# Engineering an antibody Fv against a 4Fe-4S dicluster protein

The target is a 4Fe-4S dicluster domain-containing protein from Eubacteriales.

Target sequence: MKLISPDTTKCVKCYACTEVCPMKVIGISASGFPEPKSYAYRLCINCGYCVDICVFDALHHKVRKQRSSDPGAAIRRYEEMKKKRKSEQEIK

Starting Fv, numbered sequentially along each chain: VH: QVQLVQSGAEVKKPGSSVKVSCKASGGDFKYQVLHWVRQAPGQGLEWIGRIIIFTEKINYNQKFKGRATITADKSTSTAYMELSSLRSEDTAVYYCARGLGKSKTSLAYWGQGTLVTVSS VL: QIQLTQSPSSLSASVGDRVTITCSASSSVYNVYWYQQKPGKAPKAWIYYTSNLASGVPSRFSGSGSGTDYTLTISSLQPEDFATYYCQQSDGQPPTFGGGTKVEIK

All structures and changes in binding described here are computed predictions, unconfirmed by measurement.

## CDR-H3 and the surrounding loops

Trial 1 combines VH K57L, VH K102T and VL S90F, and the binder is now predicted to bind far less readily. In the starting design, the first baseline, VH K57 forms a salt bridge with target E19 and a hydrogen bond to the target's C14 backbone. VH K102 pairs with target D57, and VL S90 grazes target K13. The variant cannot be placed reliably, so the loss of complementary charges is only a plausible explanation. The mutations are dropped.

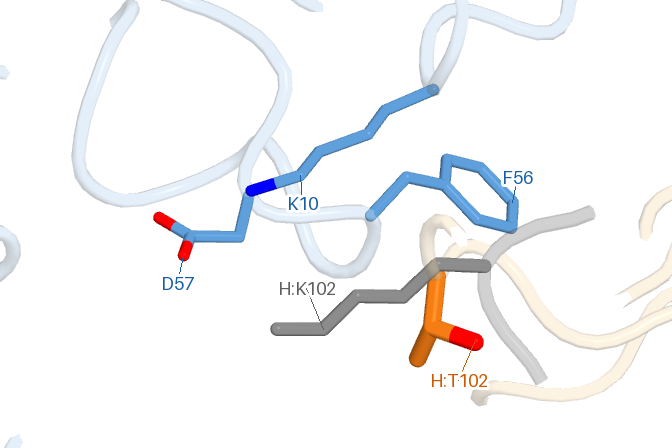
VH K102T near target K10, F56 and D57, with the old side chain gray, the new one orange and target residues blue. Each close-up shows one of several predicted models, with close polar atoms joined by dashes; some don't hold up in repeat predictions, and the text doesn't count them.

For VH K57H, VH K104R and VL Y30K in trial 2, the model expects binding to fall. The Fv adopts a different pose, where VH H57 hydrogen-bonds to the target's V12 backbone but lacks the bridge to E19. VH R104 gives up the lysine's packing against target V12 and F56, and VL K30 loses the tyrosine's contact with target S31. The baseline stands.

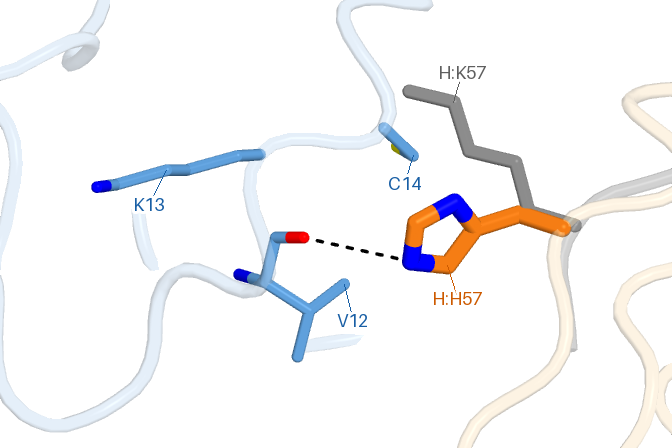
VH K57H near target V12, K13 and C14, with the old binder laid onto the new pose.

The model suggests that VH S103D and T105S, in trial 3, greatly hinder recognition. The original residues make only glancing contacts, VH S103 with target T9 and VH T105 with target T9, C11 and V12. These do little to explain the result, and no dependable pose emerges. Neither mutation is kept.

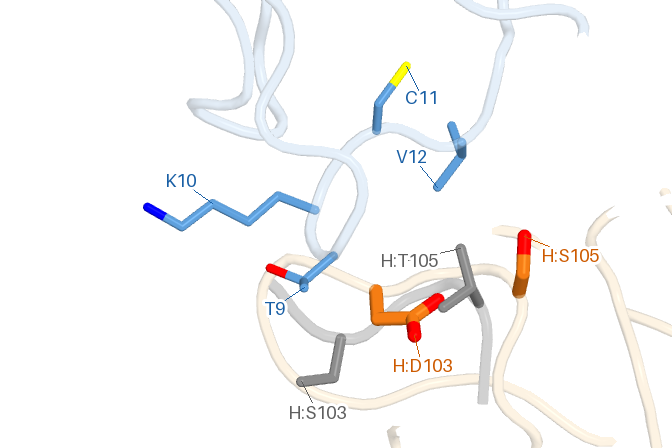
VH S103D and T105S near target T9 through V12, with the variant laid onto the earlier pose.

With VH Y31E and K104P in trial 4, the binder is predicted to bind more readily. VH E31 rests against target V55, as the tyrosine does. VH P104 retains the packing with target V12 and F56 and adds K10. Proline may stiffen the loop while offering a nonpolar ring to this patch, though its effect is not isolated. The salt bridge from VH K102 to target D57 and the backbone hydrogen bond from VL D91 to target K13 are lost, yet this design becomes the baseline.

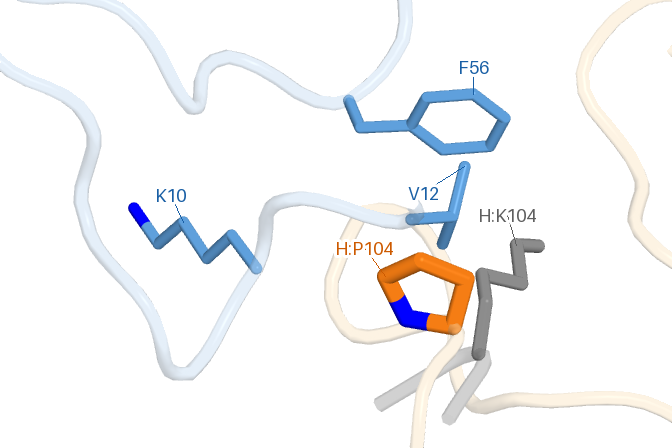
VH K104P with target K10, V12 and F56.

## CDR-H2 and the target's nonpolar surface

For VH R50W and T55Y in trial 5, binding is expected to fall sharply. In the baseline, VH R50 hydrogen-bonds to the target's V12 backbone, and VH T55 lies against target C14 and Y78. Bulky aromatic rings may crowd these sites, but the variant's placement is too uncertain to tell. Both mutations are discarded.

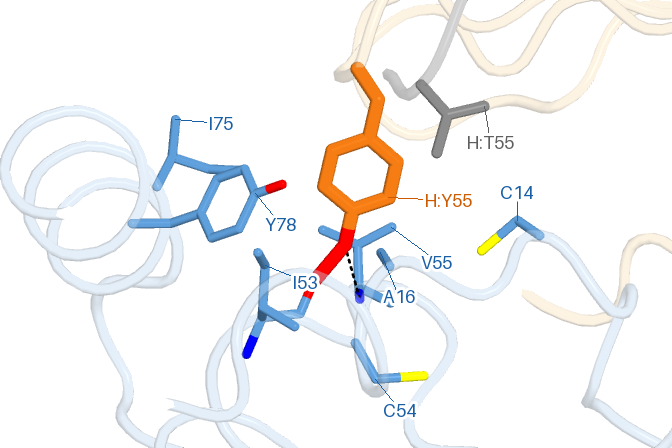
VH T55Y with target C14, A16, I53 and Y78.

Trial 6 introduces VH F54V, VL Y49H and VL D91E, which are predicted to hinder recognition severely. VH F54 packs against target I53, V55 and Y78, whereas valine merely brushes V55 and Y78. VL H49 still lies against target T9 but lacks the tyrosine's hydrogen bond to its backbone. VL residue 91 stays marginal. With VH K57 also losing its bond to target C14, several losses could contribute, and the baseline is retained.

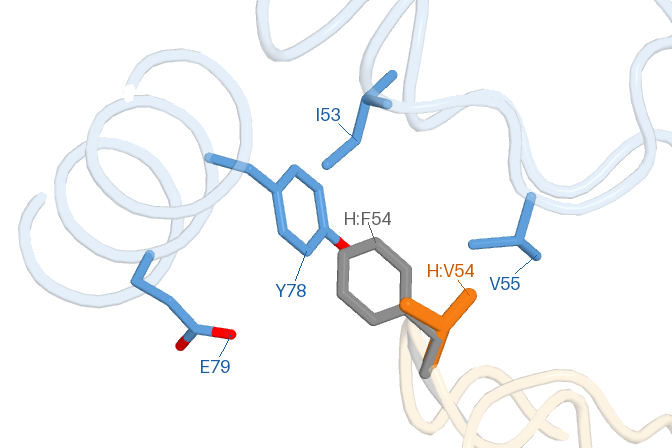
VH F54V with target I53, V55 and Y78.

Carrying VH F54L, P104F and T105Q in trial 7, the binder is modelled as binding far less readily. The mutations alter the packing residues of both CDR-H2 and CDR-H3, and replace a threonine that now hydrogen-bonds to the target's T9 backbone. No trustworthy pose shows which change matters most, and none is kept.

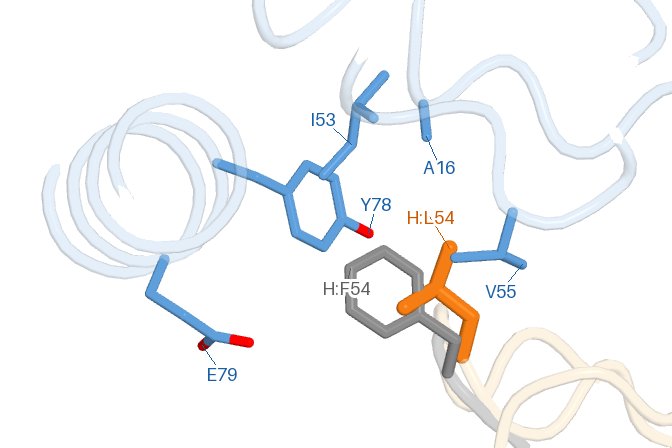
VH F54L with target A16, I53, V55 and Y78.

For VH R50G and P104A in trial 8, the model expects a steep fall in binding. Glycine has no side chain to replace the arginine's bond to target V12. The pose shifts, and VH A104 keeps target F56 but exchanges K10 and V12 for packing and a backbone hydrogen bond with V55. VH V33 also loses target F56. New contacts with target I75 apparently do not compensate, and the baseline stays.

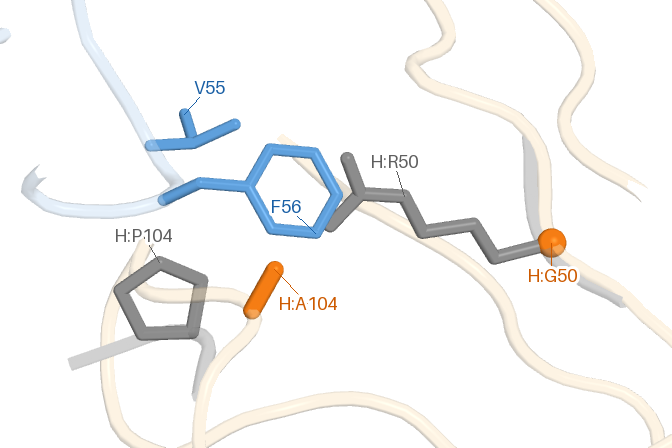
VH P104A and R50G with target V55 and F56, the old binder laid onto the new pose.

The model suggests that VH F54A alone, in trial 9, strongly hinders recognition, and it is not adopted. Alanine removes the ring that covers target I53, V55 and Y78, and the Fv no longer settles into a reliable pose. Because nothing else is mutated, this is direct support for reading the phenylalanine as a hydrophobic anchor.

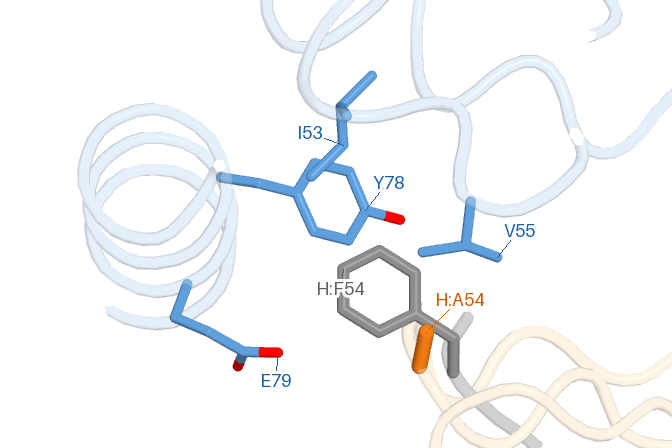
VH F54A with target I53, V55 and Y78.

## The VH loops around target V55 and F56

With VH G101K in trial 10, the binder is predicted to bind more readily. This CDR-H3 glycine has no stable contact, and the lysine only skims target V55 and F56, so the benefit may be indirect. VH F54 gains target C14 and A16 while losing I53, VL D91 regains its bond to target K13, and VH I52 loses target F56. The mutation joins the baseline.

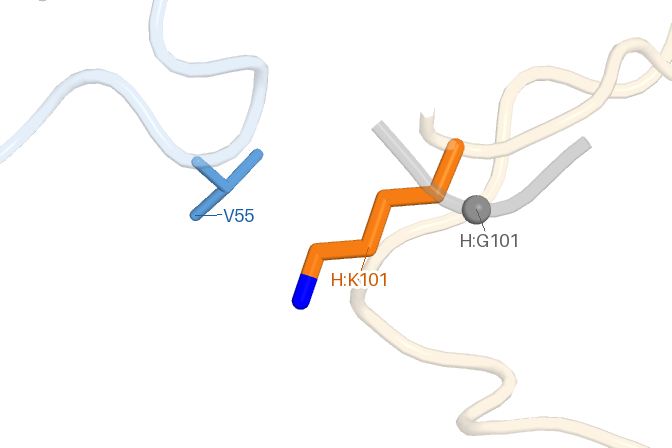
VH G101K with target V55.

For VH I52V, VH T105N and VL Q93S in trial 11, binding is expected to rise. The smaller VH V52 keeps target C14 and recovers F56. VH N105 hydrogen-bonds to the target backbone at C11 instead of T9, while VL residue 93 has no lasting contact in either form. In CDR-H1, VH K30 gains packing with target I75 and a salt bridge with E79, and VH E31 reaches target P71. These gains may outweigh the backbone hydrogen bonds lost from VH F54 and T55 to target K82 and R85. All three mutations are carried forward, their separate contributions unknown.

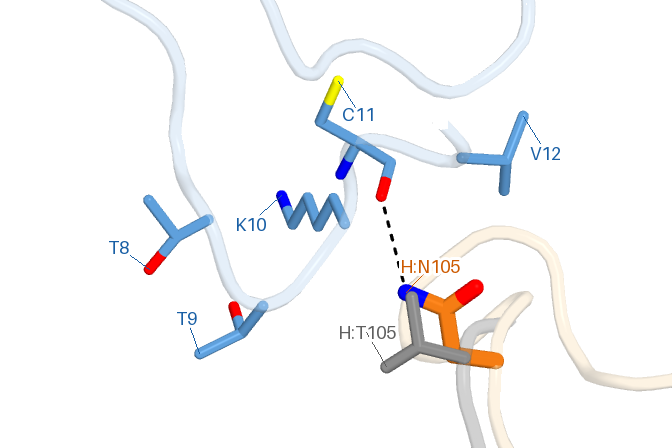
VH T105N with target T9, C11 and V12.

## CDR-H2 around target C14 and Y78

Trial 12 pairs VH T55D with K57N, which the model suggests greatly hinders recognition. VH D55 gains a hydrogen bond to target Y78 but leaves C14. VH N57 preserves the bond to the target's C14 backbone but cannot form the salt bridge with E19. The more negative loop may suit that glutamate poorly, and VH K30 also loses target I75 and E79. The baseline is unchanged.

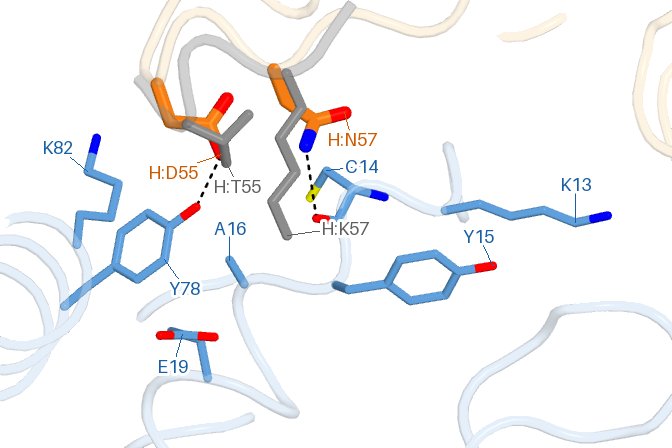
VH T55D and K57N with target C14, E19 and Y78.

With VH F54L and K57F in trial 13, the binder is predicted to bind far less readily. Leucine retains target V55 and I75 but not the ring's contacts with A16, I53 and Y78. VH F57 lies against target C14 without the lysine's hydrogen bond or salt bridge. Nonpolar contact seems a poor substitute for those bonds, though the two effects cannot be separated. The pair is set aside.

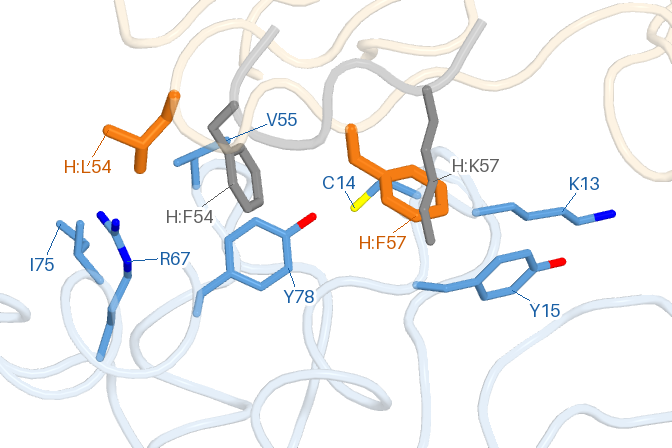
VH F54L and K57F with target C14, V55, I75 and Y78.

For VH V33I, R50H and F54I in trial 14, predicted binding falls sharply. VH I33 preserves the valine's packing with target V12 and F56, while VH H50 touches target V12 without the arginine's hydrogen bond. Like leucine, VH I54 holds only target V55 and I75, suggesting that a branched aliphatic chain cannot span the surface a ring covers. The baseline again stands.

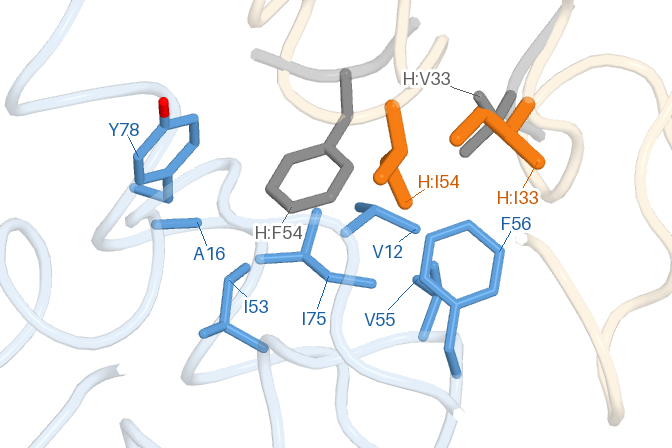
VH F54I and V33I with target V12, V55, F56, I75 and Y78.

## CDR-H3, CDR-H1 and the target's C-terminal helical region

The model suggests that VH K101P, in trial 15, severely hinders recognition. Direct contact changes little: lysine brushes target V55 and F56, and proline only F56. However, VH E31 loses target V55, and VH F54 loses target A16 and I53. Proline's constrained backbone may reshape CDR-H3 and unseat neighbouring loops. The lysine stays.

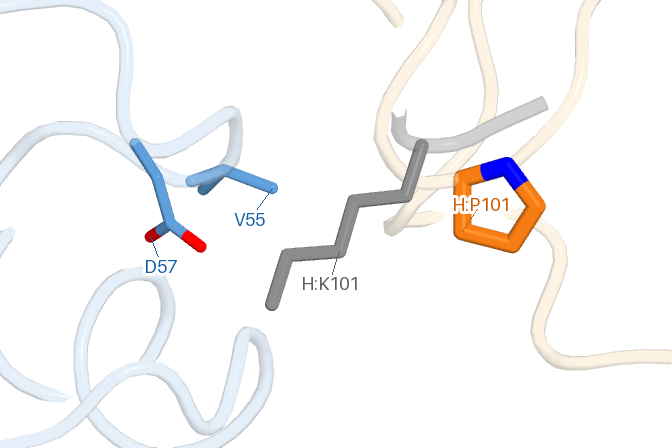
VH K101P with target V55 and D57.

Given VH K30R, V33K and K101H in trial 16, the binder is expected to bind far less readily. VH R30 keeps target I75 and the bridge to E79, and VH H101 adds a hydrogen bond to the target's V55 backbone. VH K33 retains target V12 but loses F56. A charge against this nonpolar patch is a plausible cause, though untested alone. None of these mutations is adopted.

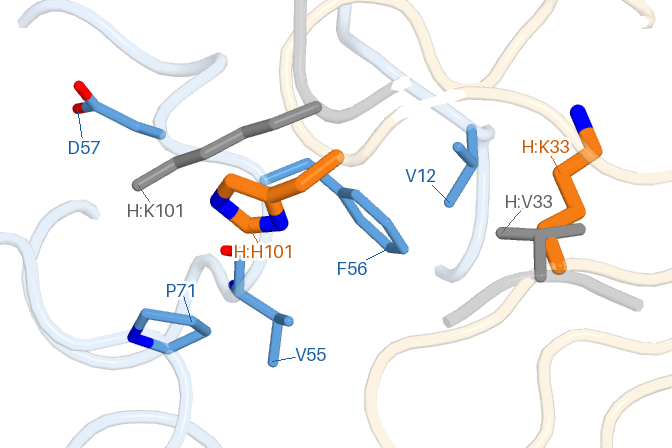
VH K101H and V33K with target V12, V55 and F56.

For VH K30V and E31L in trial 17, the model expects binding to fall. Short, neutral VH V30 cannot form the salt bridge with target E79 and only grazes I75. VH L31 keeps target V55 but loses P71. CDR-H1 thus appears to loosen its hold on this helical region, and the baseline is kept.

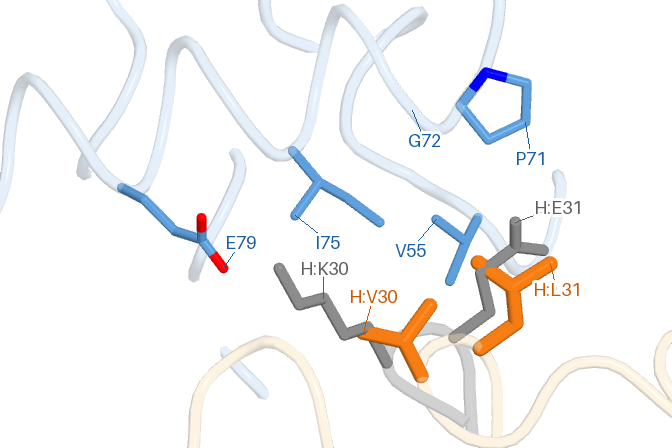
VH E31L and K30V with target V55, P71, I75 and E79.

## The whole interface

The best design is that of trial 11, predicted to bind far better than the start. It carries VH Y31E, I52V, G101K, K104P and T105N, together with VL Q93S.

Final Fv: VH: QVQLVQSGAEVKKPGSSVKVSCKASGGDFKEQVLHWVRQAPGQGLEWIGRIVIFTEKINYNQKFKGRATITADKSTSTAYMELSSLRSEDTAVYYCARGLKKSPNSLAYWGQGTLVTVSS VL: QIQLTQSPSSLSASVGDRVTITCSASSSVYNVYWYQQKPGKAPKAWIYYTSNLASGVPSRFSGSGSGTDYTLTISSLQPEDFATYYCQQSDGSPPTFGGGTKVEIK

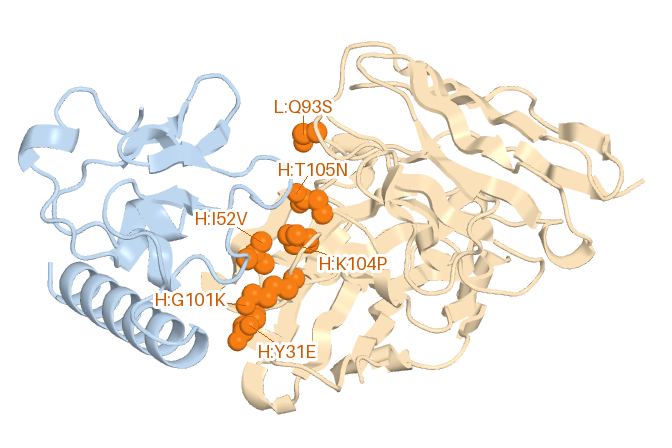
The final complex, with the target pale blue, the binder pale orange and side chains that differ from the start as orange spheres.

The predictions favor a nonpolar core built on phenylalanine at VH 54, spanning target A16, I53, V55, I75 and Y78. Compact side chains complete it: VH V33 and P104 meet target V12 and F56, VH V52 meets target C14 and F56, and VH T55 meets target C14 and Y78.

Around this core, they favor hydrogen-bond donors for the target's loop backbone, with VH R50, VH K57, VH N105 and VL Y49 reaching target V12, C14, C11 and T9, respectively. Positive charges complement the target's glutamates, VH K57 at E19 and VH K30 and framework K74 at E79. At VH 101, lysine is preferred to glycine despite little direct contact.

The clearest changes to avoid are alanine at VH 54 and proline at VH 101, each tested alone. With less certainty, the combined mutations also argue against other aliphatic residues at VH 54, a charge at VH 33, replacing VH R50 or K57, and removing the positive charge at VH 30.